# Designing a minibinder against a Bacteroidota 5'(3')-deoxyribonucleotidase

The target is a 5'(3')-deoxyribonucleotidase from Bacteroidota.

Target sequence: MEKPIVFIDMDGVLADLGAGAKASPLFQEDQYKNDPDDIPDIFENLPPIKDAIEAVNKLHDTKRFDLFILTTAPWDNPSAWMHKRTWIEKHFGDKFYQKIIITHRKDLLIGDYLIDDRTARGASEFKGKHIHFGWDYVNQKDNEYPNWESVLEFFDCN

Starting binder: QPSPEGVRLLRKLEERAEDAREEGDPEAERLLRRAYRAFERSLQANGEIDVRSYYAVMDLFSPPLQ

Structure prediction before any mutation:
């Protein structure tokens, strides 16, 4: 019996781009205020989202899941394309060796679950279950799985 | 001839409009696509867009930081 495939987003799920942006002096510039993911090297040392590292390690250590990173990267920031890879290695070692997918079309990926705080870049068209993480800024309310505690509860991994 | 920066900014605006559609905000999508058409006409007519006006639009429709 095959392990379920679980795709895990980075921005707002594992890595705190908001905190990184607020800490950057470049965030005040017009071009970066509206597109903070374009700040050069911003992804290199992002702080983790609360409980994210511990939660992913729990999911991994159960050996019940086939975990992949499924993330975007800003087209106009080549450093992001490198640093998303090195950030994962820094925080998870070899756990995601050859299991990192960068795409602007998350709907093209076949899997069982997608943990993602957004519905853009094809996430709304994902054929498996979208574990809607974090905060819904459009409707000003928590998504169905507002934090990693709720995600671990869903997977029975407390 | 359209400026490379103008082309890049239009691409950003189109991406924001598509994200709004996929995030379930059709009013934002509609307004962003209207703005896109206006800036596209300016780019085609003048070779550039008004960067101040572009960022004013983006400020209205950028997702907040979390």
């Amino acid at each position: 019996m095959e392990k379920p495939i679980v795709f895990i987003d980075m921005d707002g799920v594992l890595a705190d781009l908001g905190a990184g942006a607020k800490a950057s002096p470049l965030f005040q510039e017009d071009q970066y205020k509206n597109d903070p993911d374009d700040i050069p090297d911003i992804f290199e040392n992002l702080p983790p989202i609360k409980d994210a590292i511990e939660a992913v390690n729990k999911l991994h250590d159960t050996k019940r899941f086939d975990l992949f990173i499924l993330t975007t990267a800003p087209w106009d920031n080549p450093s992001a394309w490198m640093h998303k890879r090195t950030w994962i290695e820094k925080h998870f070692g070899d756990k995601f060796y050859q299991k990192i997918i960068i795409t602007h079309r998350k709907d093209l990926l076949i899997g069982d679950y997608l943990i993602d705080d957004r519905t853009a870049r094809g996430a709304s068209e994902f054929k498996g279950k979208h574990i809607h993480f974090g905060w819904d800024y459009v409707n000003q309310k928590d998504n169905e799985y507002p934090n990693w505690e709720s995600v671990l509860e869903f997977f029975d991994c407390n | 001839q359209p400026s490379p920066e103008g082309v890049r900014l239009l691409r950003k605006l189109e991406e924001r409009a598509e994200d709004a559609r996929e995030e379930g905000d059709p009013e934002a999508e509609r307004l962003l696509r209207r703005a896109y058409r206006a800036f596209e006409r300016s780019l085609q007519a003048n070779g550039e867009i008004d960067v101040r006006s572009y960022y004013a639009v983006m400020d209205l429709f950028s997702p907040p930081l979390q």

All structures and binding effects here are computed predictions; none are measured.

## 1. E to D at position 23

Q: Is the variant with E to D at position 23 an improvement or a regression?

A: Neither; predicted binding is on par, and the start remains the running best. The shorter acid in helix 1 keeps the hydrogen bonds to target T119 and A120. It adds a salt bridge to R118 and a hydrogen bond to Y137, but loses packing against A120.

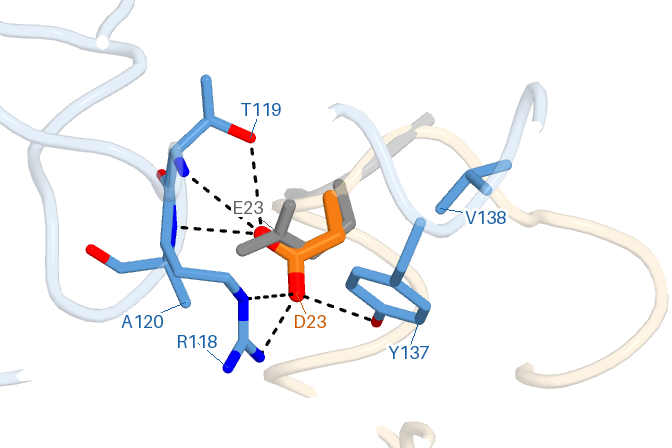
E to D at position 23, old side chain gray and new orange, with target R118, T119, A120 and Y137 in blue. Dashes in these pictures mark polar contacts in a single prediction; a bond that most other predictions lack is treated as absent in the text.

## 2. D to L at position 59, L to I at position 65

Q: D to L at position 59 with L to I at position 65 would impair recognition. True?

A: True; predicted binding falls sharply, with no reliable pose. In helix 3, leucine cannot reproduce D59's salt bridge to target K33 or its side-chain hydrogen bond to N34. The binder's tail may also lose L65's fit against target G18, A21, K22 and F27. Either replacement could be responsible.

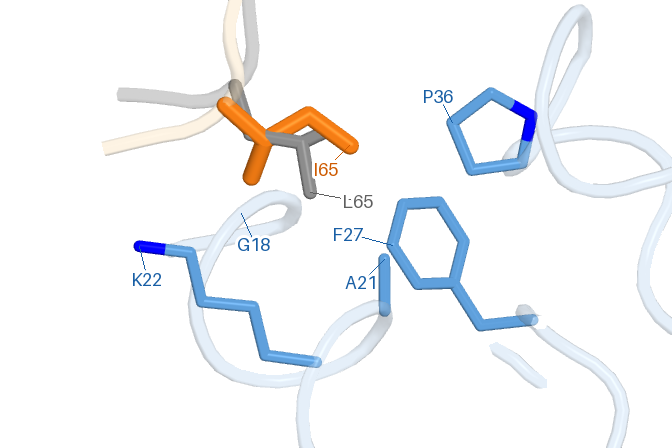
L to I at position 65, near target G18, A21, K22 and F27.

## 3. M to S at position 58

Q: If the running best acquires M to S at position 58, which way does binding move?

A: Far downward, most likely, and the binder's placement becomes uncertain. M58 in helix 3 rests against target N34, and serine may be too small or polar to fill that space.

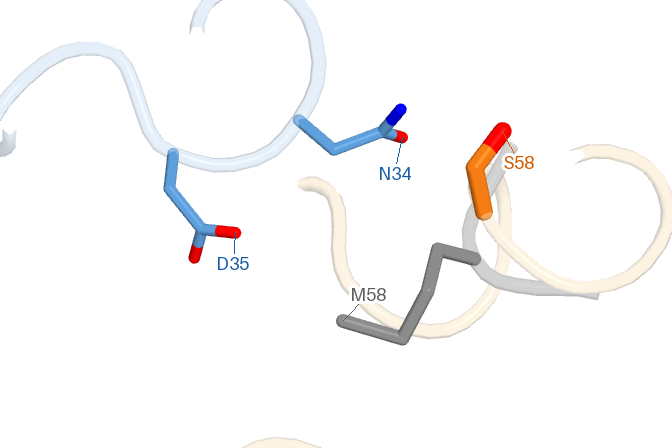
M to S at position 58, overlaid on the earlier pose beside target N34 and D35.

## 4. E to Q at position 22, E to D at position 23

Q: Should we worry about E to Q at position 22 with E to D at position 23?

A: No, predicted binding improves, and this becomes the running best. In helix 1, Q22 keeps the hydrogen bond to the target's R121 backbone and adds one to G122, while D23 again engages target R118 and Y137. Since D23 alone changes little, the gain probably needs Q22, whose amide can donate hydrogen bonds as well as accept them.

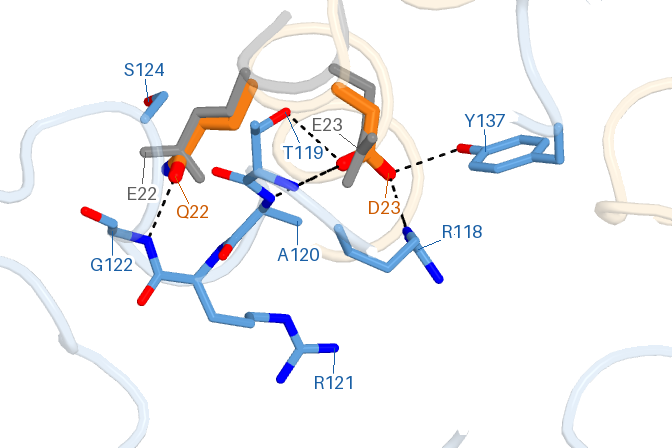
E to Q at position 22 and E to D at position 23, with target R118 through G122 and Y137.

## 5. M to L at position 58, L to V at position 65

Q: Does M to L at position 58 with L to V at position 65 leave binding unchanged?

A: No, modelled binding goes up, and both replacements carry forward. L58 preserves the packing against target N34. The smaller V65 leaves target G18, A21, K22 and F27 for L17 and P36, perhaps a snugger nonpolar fit. This variant cannot separate their contributions.

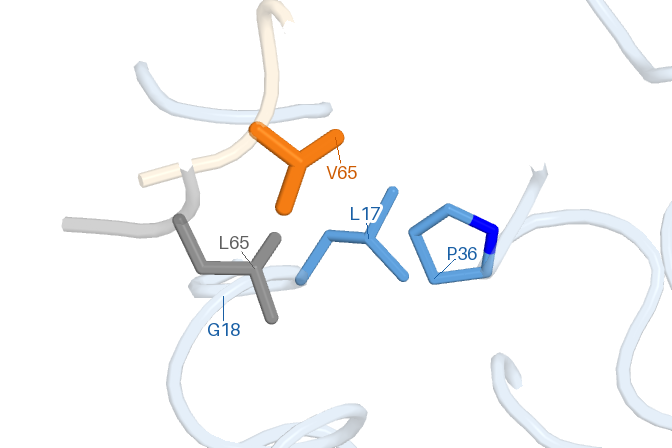
L to V at position 65 near target L17 and P36, with the old binder overlaid on the new pose.

## 6. F to Y at position 61

Q: Suppose F to Y at position 61 is introduced. What happens to binding?

A: Little change is predicted, so F61 stays. Neither ring makes lasting contact with the target from this helix 3 position, which may explain why the added hydroxyl brings nothing.

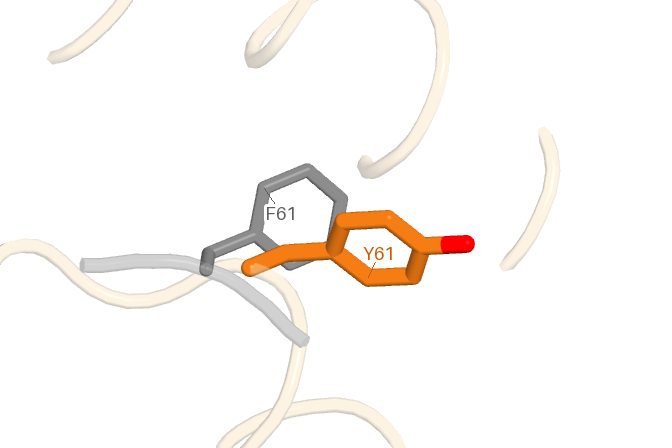
F to Y at position 61, with no target residue close enough to draw.

## 7. D to E at position 23, Y to A at position 54

Q: Is D to E at position 23 with Y to A at position 54 an improvement or a regression?

A: A predicted regression, so neither is kept. E23 retains the salt bridge to target R118 but loses the hydrogen bonds to T119, A120 and Y137. Yet the two acids perform alike in variant 1, so removing the Y54 ring from helix 3 may also matter, although it has no steady target contact.

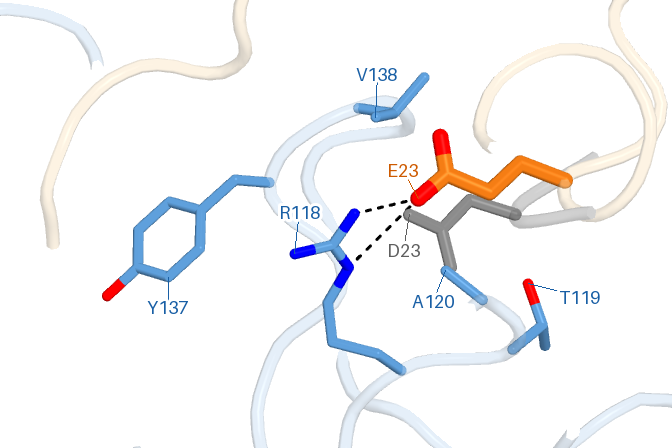
D to E at position 23, near target R118, T119, A120 and Y137.

## 8. E to L at position 15, D to M at position 23

Q: E to L at position 15 with D to M at position 23 would impair recognition. True?

A: True; the predicted loss is large, and no dependable pose emerges. These helix 1 acids pair with target R121 and R118, respectively. Nonpolar side chains cannot form those salt bridges, a plausible cause, though neither replacement is tested alone.

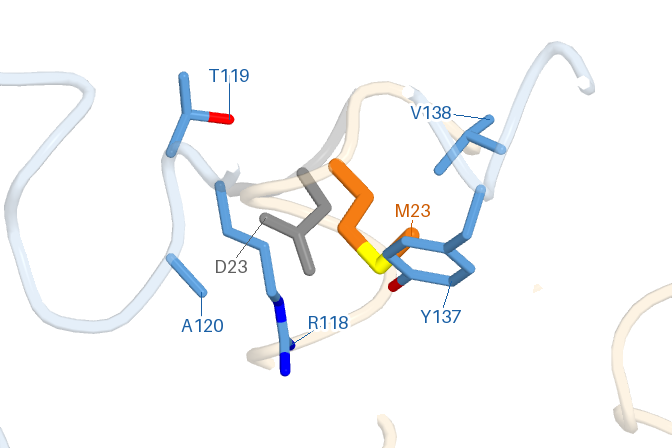
D to M at position 23, overlaid on the earlier pose near target R118, T119 and Y137.

## 9. L to Q at position 31

Q: If the running best acquires L to Q at position 31, where does binding go?

A: Upward, by prediction, making this the running best. Neither residue at this helix 2 position steadily touches the target. Elsewhere, binder S62 gains packing against target N34, while binder R11 loses its salt bridge to target D76 and binder E15 its packing against target R121. These shifts do not clearly explain the gain.

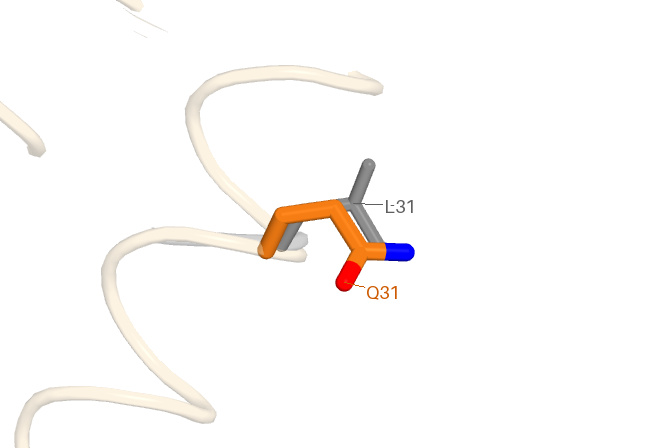
L to Q at position 31, with no target residue in range.

## 10. D to N at position 25, Q to L at position 44

Q: Is D to N at position 25 with Q to L at position 44 cause for concern?

A: No, predicted binding holds steady, and the running best stands. Loop residue 25 leans on target V138 with or without its charge, and position 44 in helix 2 has no lasting target contact.

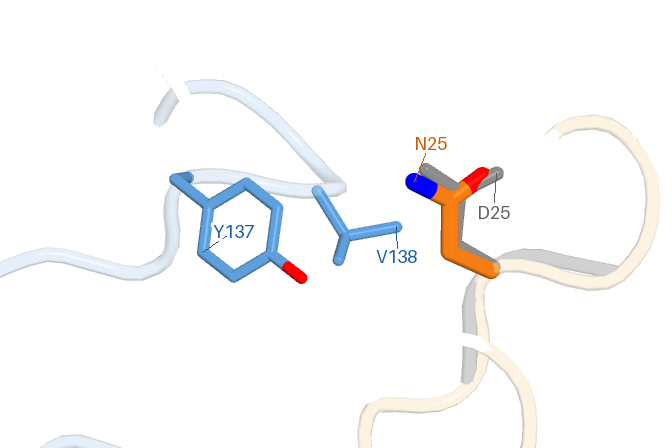
D to N at position 25, beside target Y137 and V138.

## 11. A to V at position 38, Q to L at position 44

Q: Does A to V at position 38 with Q to L at position 44 leave binding unchanged?

A: No, computed binding drops steeply. Neither helix 2 position engages the target, so contacts offer no explanation. Because L44 is tolerated in variant 10, suspicion falls on V38, whose branched side chain might crowd the binder's fold.

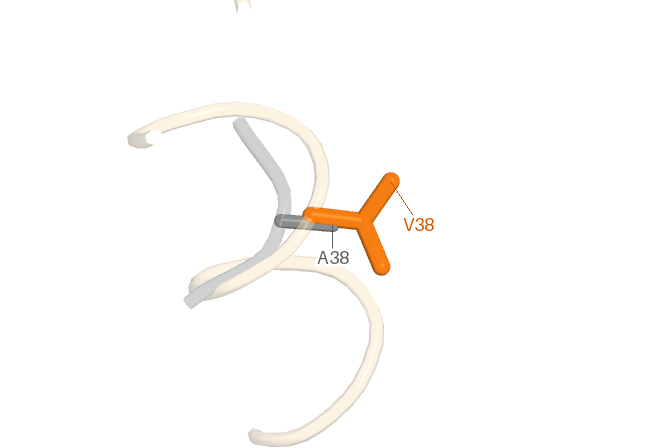
A to V at position 38, with no target residue nearby.

## 12. D to N at position 25

Q: Suppose D to N at position 25 comes alone. What happens?

A: Predicted binding hardly moves, so D25 stays. The similarly sized amide keeps the packing against target V138, suggesting that charge matters little here.

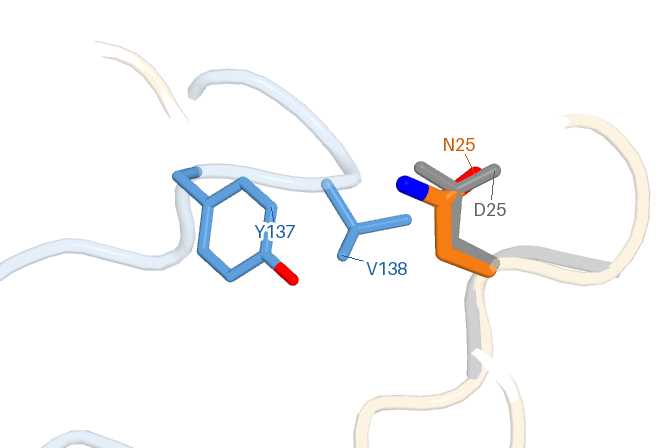
D to N at position 25, with target Y137 and V138.

## 13. D to N at position 25, S to E at position 42

Q: Is D to N at position 25 with S to E at position 42 an improvement or a regression?

A: Neither; it is predicted to match the running best, which stays. N25 still touches target V138, and the new acid in helix 2 finds no steady partner on the target.

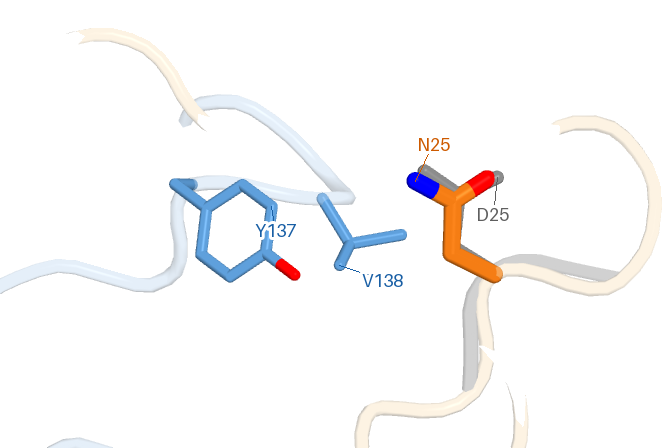
D to N at position 25, next to target Y137 and V138.

## 14. V to P at position 51

Q: V to P at position 51 would impair recognition. True?

A: Not true; modelled recognition stays steady, and V51 is retained. Neither residue holds a target contact, though binder E15 regains packing against target R121. Proline often disrupts helices, but may be tolerated this early in helix 3.

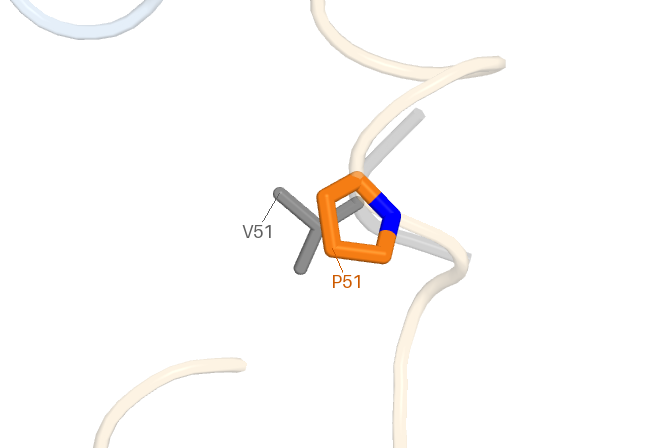
V to P at position 51, with no target residue close by.

## 15. D to N at position 25, V to P at position 51

Q: With both D to N at position 25 and V to P at position 51, which way does binding move?

A: Probably nowhere; the prediction is flat, and neither carries forward. Binder N25 meets target V138 and binder E15 rests against target R121, as in the separate variants.

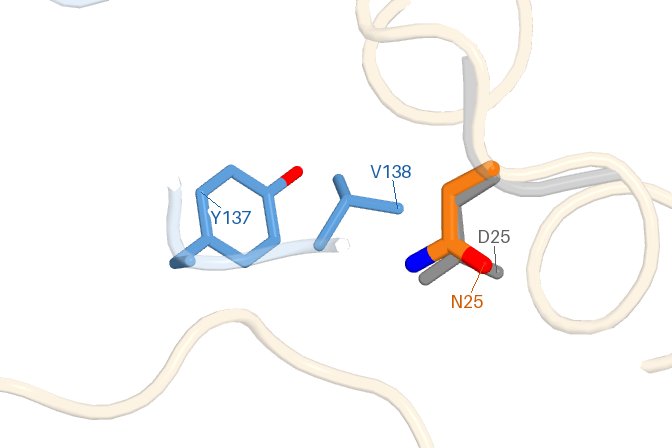
D to N at position 25, alongside target Y137 and V138.

## 16. E to H at position 29

Q: Should we worry about E to H at position 29?

A: Yes, binding is predicted to worsen greatly, leaving no trustworthy pose. E29 in helix 2 has no steady target partner, so contacts do not explain this. The acid may support the binder's own structure.

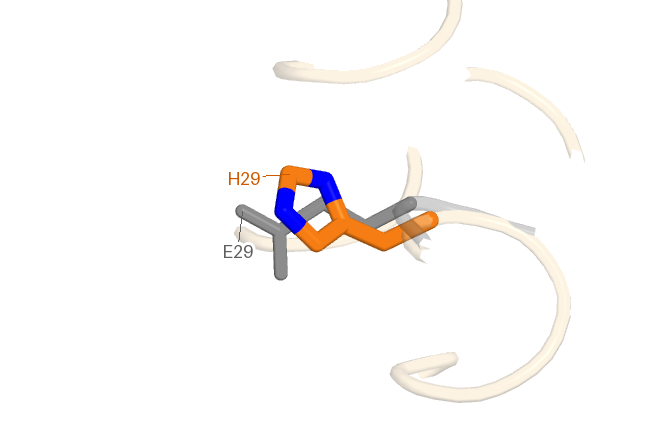
E to H at position 29, with no target residue near enough to show.

## 17. V to L at position 65

Q: Does V to L at position 65 leave binding unchanged?

A: No, predicted binding goes down, so V65 stays. In the running best, valine sits against target F27 and P36. Leucine keeps F27 but gives up P36 for G18, A21 and K22. This reversal isolates position 65 and suggests that the compact fit beside target P36 contributes to variant 5's gain.

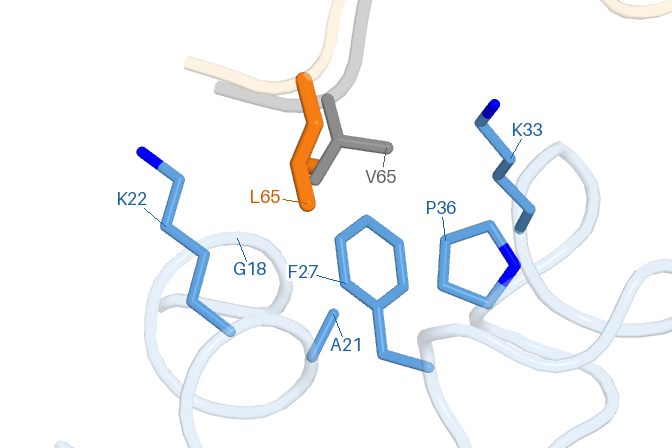
V to L at position 65, among target G18, A21, K22, F27 and P36.

## 18. D to Y at position 59

Q: Suppose D to Y at position 59 is introduced. What happens to binding?

A: It is predicted to weaken severely, and the binder cannot be placed reliably. Bulky, neutral tyrosine cannot replace the salt bridge to target K33 and probably disturbs the hydrogen bond to N34. Together with variant 2, this points to a need for a small acid.

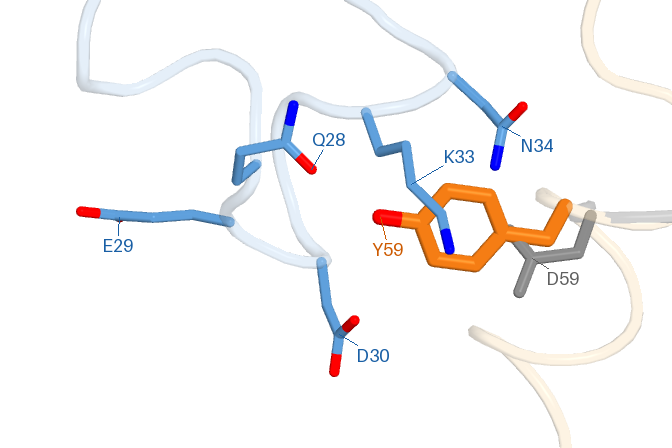
D to Y at position 59, overlaid on the earlier pose near target D30, K33 and N34.

## What this target wants from a binder

The overall best is variant 9, predicted to bind far better than the start. It carries Q22, D23, Q31, L58 and V65.

Final binder: QPSPEGVRLLRKLEERAEDARQDGDPEAERQLRRAYRAFERSLQANGEIDVRSYYAVLDLFSPPVQ

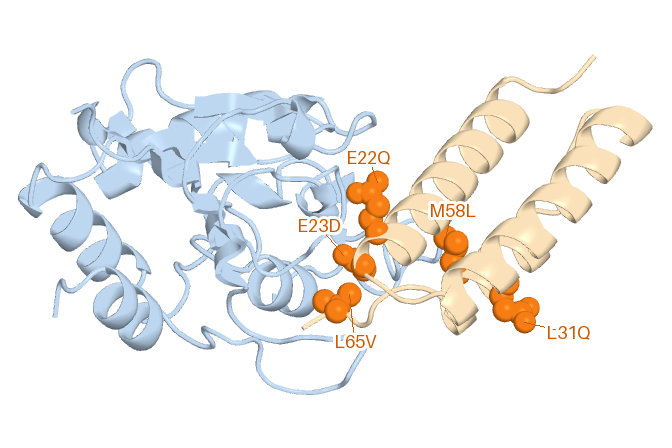
The final complex, with the target pale blue, the binder pale orange and side chains that differ from the start as orange spheres.

Along helix 1, the predictions favor complementary charges. Binder R8, K12 and R16 meet the target's acidic D35, D38 and D76, and binder D19 pairs with target R121, although these positions go untested. An amide at 22 with a short acid at 23 suits the target's R118 to G122 loop.

Further along the binder, they favor a sizeable nonpolar residue at 58 against target N34, aspartate at 59 for target K33 and N34, and valine over leucine at 65 against target F27 and P36. Glutamine at 31 is favored for unclear reasons.

The predictions argue against serine at 58, losing the acid at 59, or making 15 and 23 nonpolar together. Binder positions 25, 42, 51 and 61 tolerate the replacements tried, but lacking target contact does not make a position safe: H29, and V38 with L44, bring large predicted losses.